Scientist: The target is Regulator of G-protein signaling 8 from Osteoglossocephalai: MKTRLGCLSKKSDSYSDFSEFLPPAHDTTARWLKLSTDEVVRWSESFDHLLSHKHGLAAFRTFLKSEFSDENIEFWMACEEYKKTKSSTKLVSKANKIYQEFLDIQAPREVNIDHRTREKTKQSLEDPSPTSLNEVQAKVYSLMERDSYPRFLRSKMYKDLVSRAHARGQRRSV

The starting binder is this nanobody: QVQLQESGGGLVQAGGSLRLSCAASGSIDDIITMGWYRQAPGKQREFVAISLGSYINYAGSVKGRFTISRDNAKNTVYLQMNSLEPEDTAVYYCNVMGAFYEYWGQGTQVTVSA

Predicted structure:
Amino acid sequence: MKTRLGCLSKKSDSYSDFSEFLPPAHDTTARWLKLSTDEVVRWSESFDHLLSHKHGLAAFRTFLKSEFSDENIEFWMACEEYKKTKSSTKLVSKANKIYQEFLDIQAPREVNIDHRTREKTKQSLEDPSPTSLNEVQAKVYSLMERDSYPRFLRSKMYKDLVSRAHARGQRRSV
Amino acid sequence: QVQLQESGGGLVQAGGSLRLSCAASGSIDDIITMGWYRQAPGKQREFVAISLGSYINYAGSVKGRFTISRDNAKNTVYLQMNSLEPEDTAVYYCNVMGAFYEYWGQGTQVTVSA
Repeated sequence: MKTRLGCLSKKSDSYSDFSEFLPPAHDTTARWLKLSTDEVVRWSESFDHLLSHKHGLAAFRTFLKSEFSDENIEFWMACEEYKKTKSSTKLVSKANKIYQEFLDIQAPREVNIDHRTREKTKQSLEDPSPTSLNEVQAKVYSLMERDSYPRFLRSKMYKDLVSRAHARGQRRSV
Repeated sequence: QVQLQESGGGLVQAGGSLRLSCAASGSIDDIITMGWYRQAPGKQREFVAISLGSYINYAGSVKGRFTISRDNAKNTVYLQMNSLEPEDTAVYYCNVMGAFYEYWGQGTQVTVSA
């Protein structure tokens, strides 16, 4: 999708970067066909860039799911939703669900954290606040940054996305 | 909430073909990936094929025999399965993801007889 919404571009160019706006609900394929080299390459510049871009996050989740190793990214996302929760009742409910699903010993989707971290998190959840999961979330983020993220960058999926973006950029060069 | 309905499974002889469909309905916003997984009895669910925009990937065991395609106007993903082998016998599950959600279908049985 190409939109003239006053988006910023690098200086001297009149072209807009692809928007971070959500695409129309019915046209996700057209959006992916228009991914630029800059967007896909930016994912390799930092893990934050990958996770903050909706197509990057979706690609990363898909890669990990195909390897049955998506528990950490799904936990991280649940923590992002948790910290945005405004209702005290929903905070308690979400905290309990997250603990049971990801953090308890032998949880169905147990993330790889040490006993001290698990106990410290359990204690912080006795009186939940929006920040109660921040420390364990940061530890799981670090695990992914050291392991899952480099694996994604070496994956066929990411390499194909880069190659397609480069081929499209070359076709559009004058 | 998104609901997924798989169809097209059934019984087929080895060497035969089937085409699976998965239609997504409900509050459909920003579906980014659609894919197929399968689970044989007593085994873990395994990846079969994924479509992420125009990016397509397959499990090695089905590459060259299976083809994934999408009709985004209908929010439907297909799996054309050719040259079926008894090892392809499984319940096949549709999966859809957006940035912040994931949904699974209830599954459709595929049985390949020798």

With each chain numbered sequentially, not by an antibody scheme, how does it sit?

Colleague: Every structure and binding outcome here is a prediction, with no experiment behind it. The nanobody lies on a mostly helical surface. In CDR1, Asp30 forms a salt bridge with target Lys54, and Thr33 hydrogen-bonds to target Thr62. CDR2 meets target Trp32, Ala59 and the helix around Met157. The CDR3 backbone hydrogen-bonds to target Arg61, while binder Glu102 pairs with target Lys65.

Scientist: What happens with the first candidate, Gly53 to Phe in CDR2 plus Phe100 to Pro in CDR3?

Colleague: Predicted affinity increases, and it becomes the template for further edits. Gly53 only grazes target Trp32, whereas Phe53 nestles among target Leu33, Leu35, His55 and Leu161. Pro100 trades contact with target Leu57 and Met77 for a backbone hydrogen bond to Arg61, and binder Ala99 loses its own. Burying the new ring plausibly helps, but the two edits cannot be separated here.

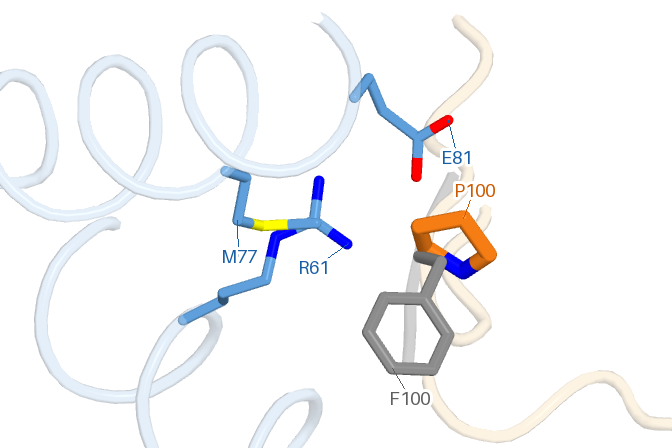
Phe100 to Pro near target Arg61, Met77 and Glu81, with the old side chain gray, the new one orange and target residues blue. Each close-up shows one of several predicted models, with close polar atoms joined by dashes; a bond that most other predictions lack is treated as absent in the text.

Scientist: And changing that position again, Pro100 to Tyr?

Colleague: This is predicted to bind better and is carried forward. The proline's backbone bond goes, but tyrosine recovers the contacts with target Leu57 and Met77, and binder Ala99 bonds to target Arg61 again. An aromatic ring seems to suit that hydrophobic patch.

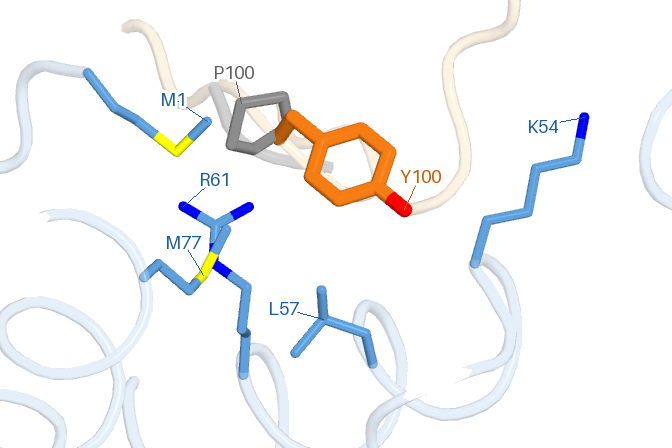
Pro100 to Tyr beside target Lys54, Leu57, Arg61 and Met77.

Scientist: What about Gly98 to Leu in the same loop?

Colleague: The modelled interaction gets much weaker, so glycine stays. Leucine keeps the backbone bond to target Arg61 but adds no contact of its own, and binder Tyr101 loses its bond to that arginine. A side chain here probably disturbs the loop's shape, and new contacts elsewhere do not compensate.

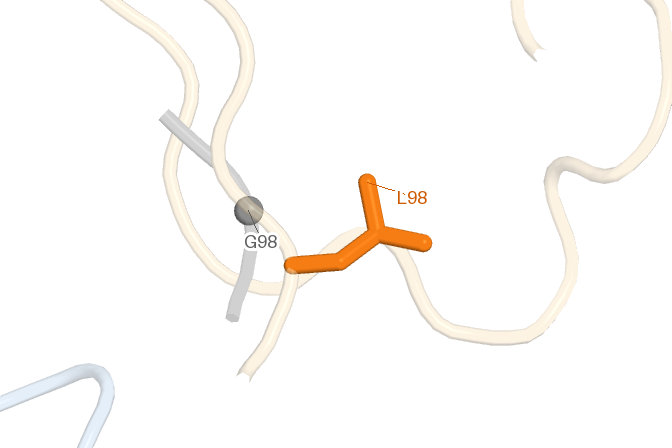
Gly98 to Leu, with no target residue close enough to draw.

Scientist: How does Tyr55 to Leu fare in CDR2?

Colleague: Predicted affinity is about the same, and the template stands. Tyrosine lies against target Lys156, Met157 and Asp160; leucine meets Asp160 and Leu161 instead, while binder Ser54 gains a hydrogen bond to target Arg164. It looks like an even exchange.

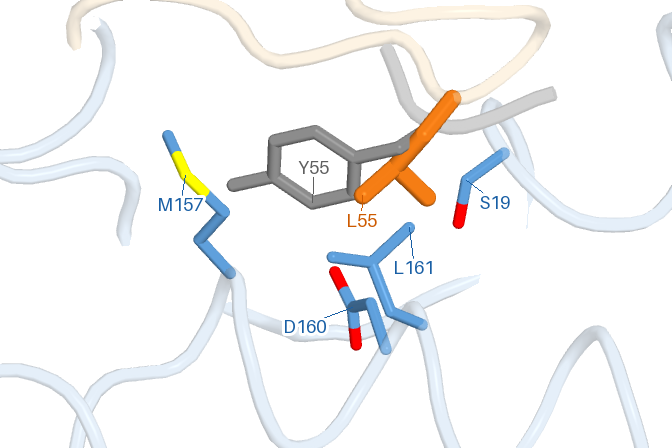
Tyr55 to Leu near target Met157, Asp160 and Leu161.

Scientist: And its neighbor, Ser54 to Gly?

Colleague: That edit is predicted to stabilize the complex, and it joins the template. Serine rests against target Arg164, whereas glycine hydrogen-bonds to it through the backbone. Glycine allows backbone angles that other residues resist, which may let the loop turn toward the arginine.

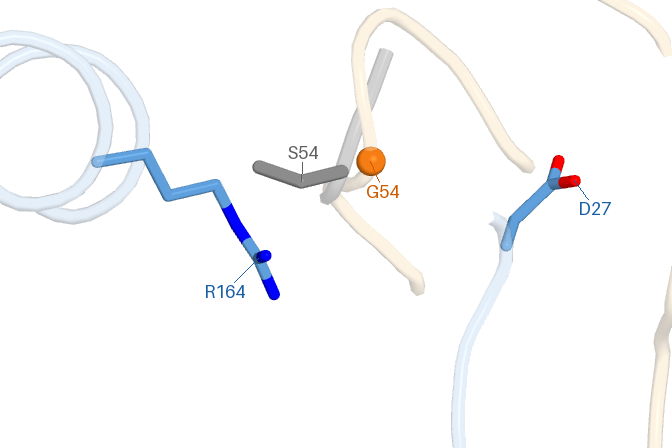
Ser54 to Gly with target Asp27 and Arg164.

Scientist: What does Thr33 to Val do in CDR1?

Colleague: It is predicted to diminish binding and is dropped. Valine has roughly threonine's shape but no hydroxyl, so the hydrogen bond to target Thr62 disappears, leaving only glancing contact with Thr62 and Ala58. Binder Tyr37, Phe47 and Leu52 also lose contacts, suggesting that the hydroxyl helps seat the nanobody.

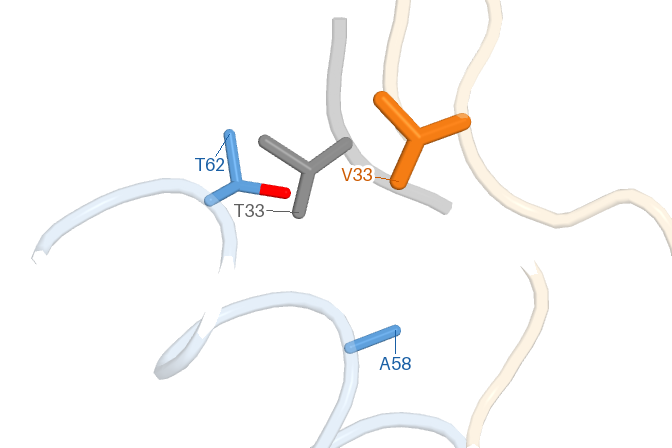
Thr33 to Val beside target Ala58 and Thr62.

Scientist: Suppose the edit is Tyr55 to Arg?

Colleague: Predicted affinity decreases, so tyrosine remains. Arginine forms a salt bridge with target Asp160, but leaves target Lys156 and Met157 and brings its positive charge near Arg164. Binder Gly54 loses its bond to that residue, and binder Asp30 loses its salt bridge. Repulsion and the shifted pose may outweigh the new pairing.

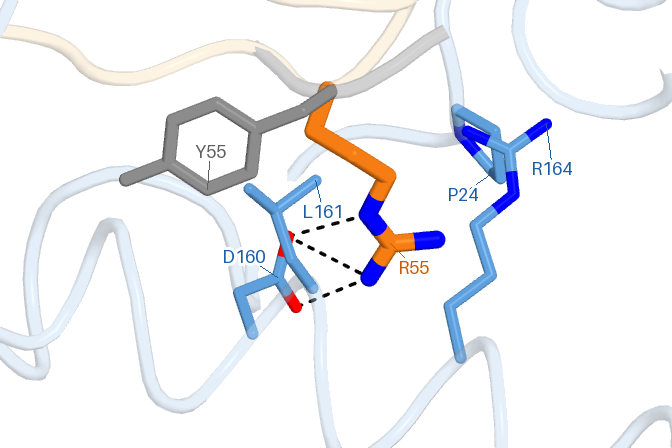
Tyr55 to Arg near target Asp160, Leu161 and Arg164.

Scientist: What about Phe53 to Leu together with Gly98 to Thr?

Colleague: This candidate is predicted to bind far worse, and neither edit is kept. Leu53 holds on to target Leu35 and His55 but no longer reaches Leu33 or Leu161. Thr98 retains the backbone bond to target Arg61, yet binder Tyr101 again loses its own. Either edit could be costly.

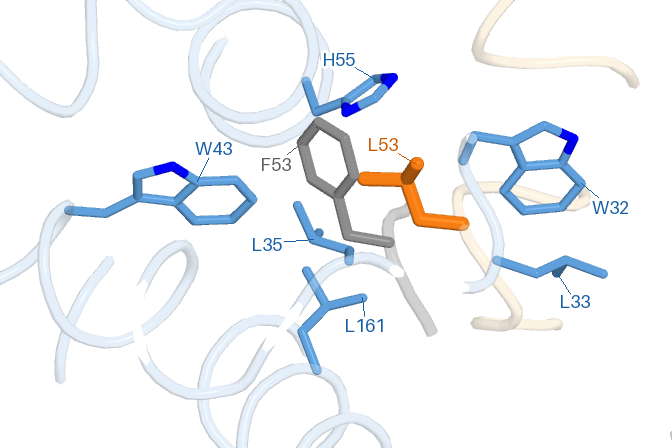
Phe53 to Leu among target Trp32, Leu33, Leu35, His55 and Leu161.

Scientist: And Thr33 to Val with Glu102 to Asp in CDR3?

Colleague: The pair is predicted to destabilize the complex and is set aside. The shorter aspartate still forms the salt bridge with target Lys65, while valine again forfeits the hydrogen bond to target Thr62. Since valine alone is unfavorable, it could account for the result.

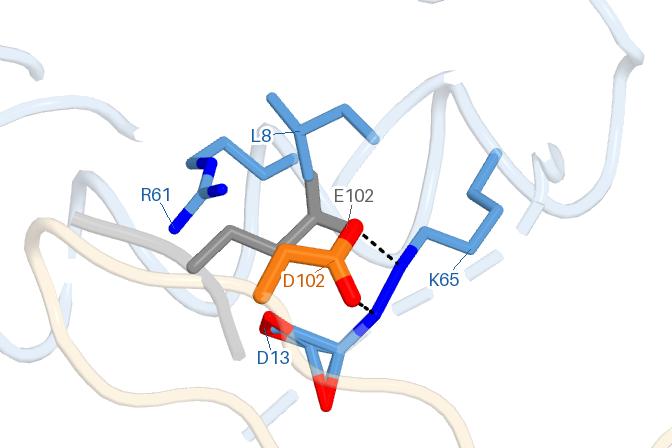
Glu102 to Asp near target Arg61 and Lys65.

Scientist: How does Leu52 to Phe in CDR2 turn out?

Colleague: The modelled interaction is about as strong, and the template keeps leucine. The ring retains target Ala59 and Met157 and swaps Thr62 for Ala58 and Leu161. However, binder Phe53 loses touch with target Leu161, and binder Gly54 with target Arg164. The extra bulk appears to gain at its neighbors' expense.

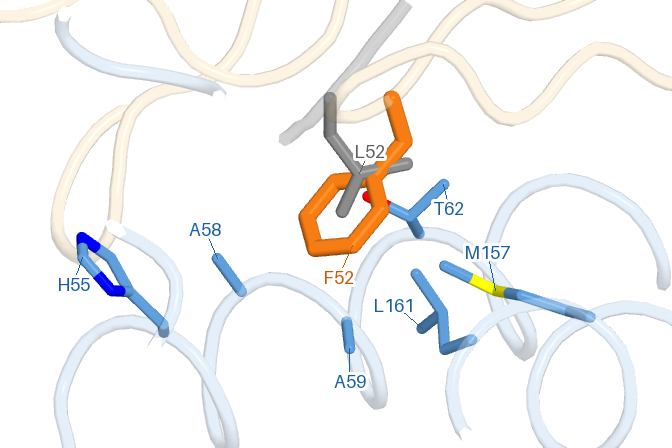
Leu52 to Phe among target Ala58, Ala59, Thr62, Met157 and Leu161.

Scientist: What of Asp30 to Phe combined with Phe53 to Leu?

Colleague: Predicted affinity decreases sharply, so both are discarded. Phe30 leans on target His55 but cannot replace aspartate's salt bridge to Lys54. Leu53 merely brushes the patch where phenylalanine sits snugly. A charge pair and hydrophobic packing are lost together, so their shares are unclear.

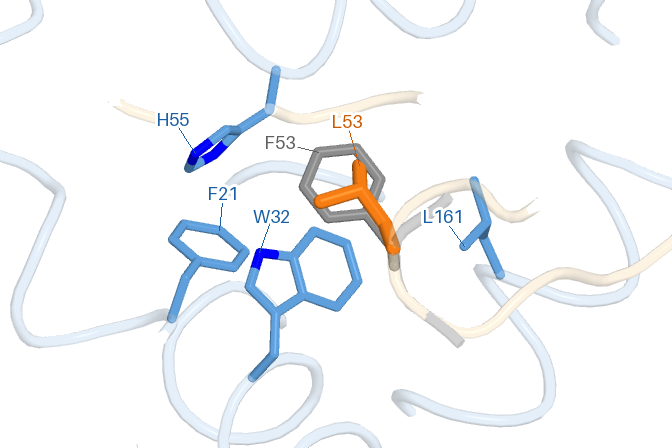
Phe53 to Leu near target Phe21, Trp32, His55 and Leu161.

Scientist: And Ile28 to Thr in CDR1?

Colleague: Predicted binding is essentially unchanged, as is the template. Neither side chain makes lasting contact with the target, which probably explains why going from hydrophobic to polar matters so little.

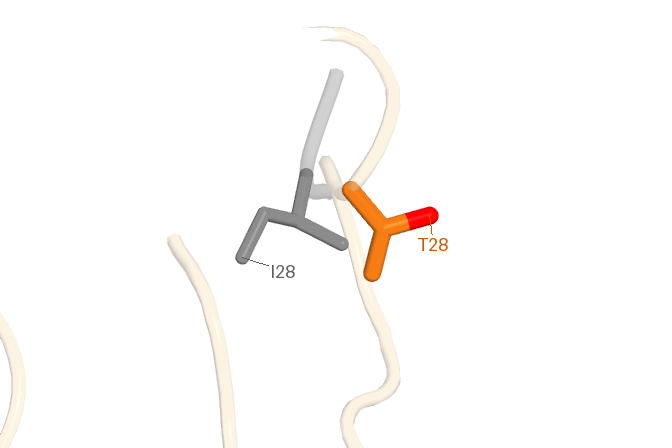
Ile28 to Thr, with no target residue near enough to show.

Scientist: What follows from Ile56 to Thr in CDR2 plus Tyr100 to Phe?

Colleague: The modelled interaction gets weaker, and neither edit is adopted. Ile56 rests on target Asp27, whereas threonine only skims target Lys156. Phe100 meets target Leu57 just as tyrosine does. The contacts point toward position 56, though a role for the missing tyrosine hydroxyl cannot be excluded.

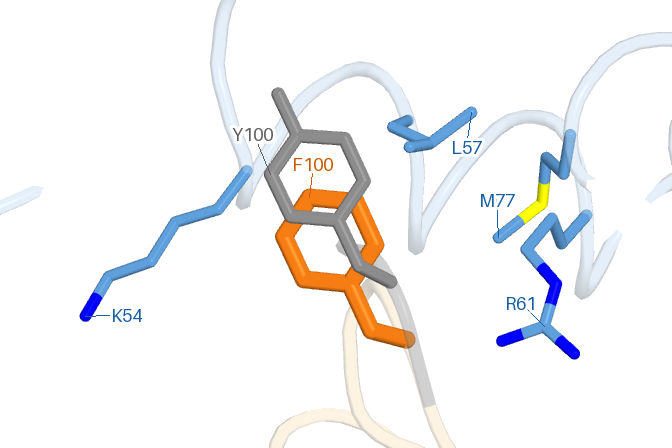
Tyr100 to Phe beside target Lys54, Leu57, Arg61 and Met77.

Scientist: How about Tyr55 to Asn?

Colleague: It is predicted to bind about equally well, so tyrosine stays. Asparagine gives up the ring's contacts, but touches target Leu161 and hydrogen-bonds to target Arg164. The position apparently accepts quite different uncharged side chains, each finding its own partners.

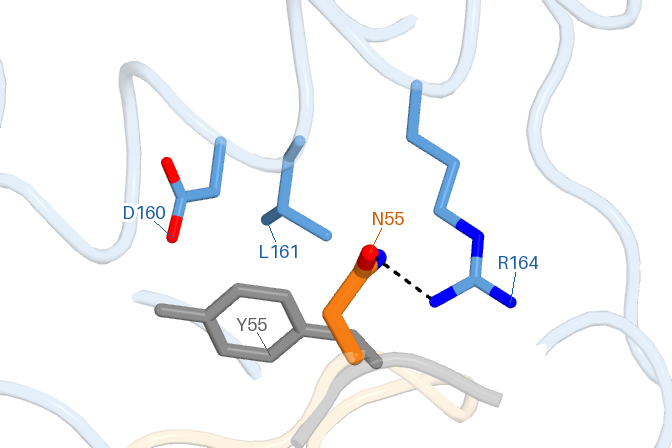
Tyr55 to Asn with target Asp160, Leu161 and Arg164.

Scientist: And Ile32 to Val in CDR1 alongside Gly98 to Thr?

Colleague: Together they are predicted to diminish binding greatly, and the template is retained. Valine preserves isoleucine's contact with target Ala58. Thr98, though, loses the backbone bond to target Arg61, as does binder Tyr101. That Tyr101 bond breaks in every candidate replacing Gly98, making threonine the likelier cause.

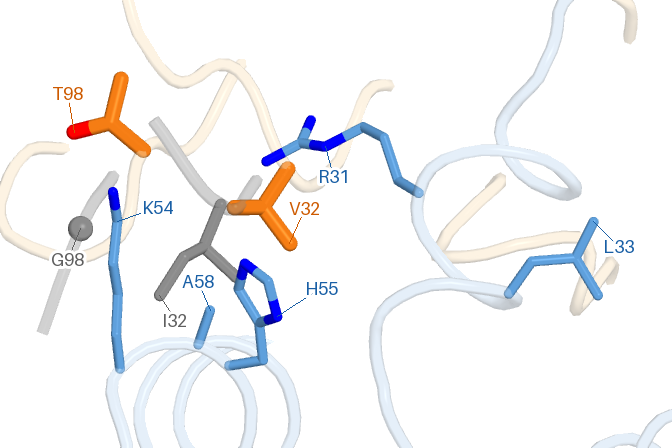
Ile32 to Val and Gly98 to Thr, with target Lys54, His55 and Ala58.

Scientist: What happens with Tyr101 to Gln and Glu102 to Thr?

Colleague: Predicted affinity holds roughly steady, and the edits are not carried forward. Gln101 keeps the bond to target Arg61, which uses the backbone and so need not depend on a ring. Thr102 exchanges the salt bridge with target Lys65 for a hydrogen bond to Arg61, perhaps a comparable trade.

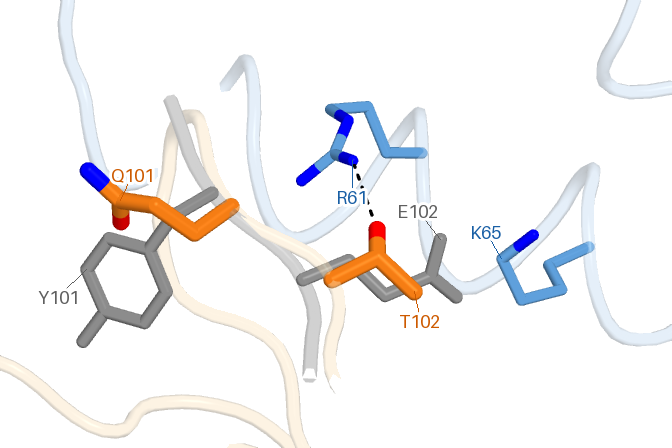
Tyr101 to Gln and Glu102 to Thr beside target Arg61 and Lys65.

Scientist: What about Gly54 to Arg?

Colleague: That candidate is predicted to bind worse, so glycine remains. The backbone bond to target Arg164 gives way to two positive charges close together, and binder Leu52 slips off target Thr62. As at position 55, repulsion is a plausible reason, possibly compounded by lost backbone freedom.

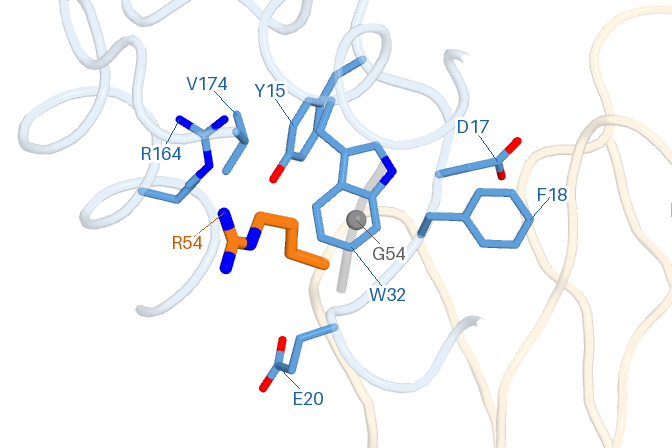
Gly54 to Arg near target Glu20, Trp32 and Arg164.

Scientist: And Phe53 to Ile?

Colleague: It is predicted to destabilize the complex severely and is not kept. Isoleucine touches target Trp32 and Leu33 but abandons Leu35, His55 and Leu161. This edit isolates position 53 and suggests that hydrophobicity is insufficient: a shorter, branched side chain seems unable to span the patch as the ring does.

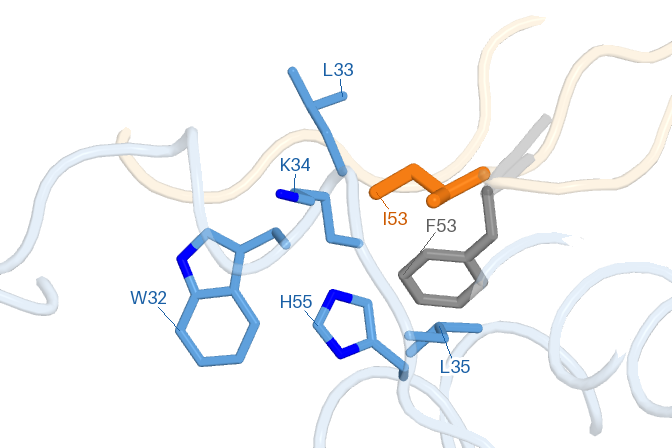
Phe53 to Ile among target Trp32, Leu33, Leu35 and His55.

Scientist: Which design comes out best overall?

Colleague: The template carrying Gly53 to Phe, Ser54 to Gly and Phe100 to Tyr, the latter by way of proline. It is predicted to bind far better than the start, with a confidently modelled interface.

Its sequence is: QVQLQESGGGLVQAGGSLRLSCAASGSIDDIITMGWYRQAPGKQREFVAISLFGYINYAGSVKGRFTISRDNAKNTVYLQMNSLEPEDTAVYYCNVMGAYYEYWGQGTQVTVSA

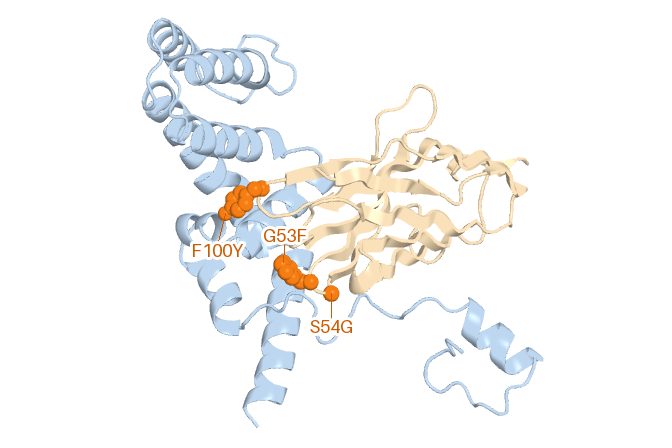
The whole final complex, with the target pale blue, the binder pale orange and side chains that differ from the start as orange spheres.

Scientist: So what does this target want from a binder?

Colleague: The predictions favor phenylalanine at binder position 53, spanning target Leu33, Leu35, His55 and Leu161. They favor glycine at 54 and 98, where the backbone bonds to target Arg164 and Arg61, and threonine at 33, whose hydroxyl suits target Thr62. At 100, tyrosine against target Leu57 is preferred to proline. Binder positions 28, 52, 101 and 102 appear more forgiving, as does 55 with an uncharged side chain. The predictions argue against adding a side chain at 98, replacing the ring at 53 with a smaller aliphatic group, removing the hydroxyl at 33, or placing positive charge beside target Arg164.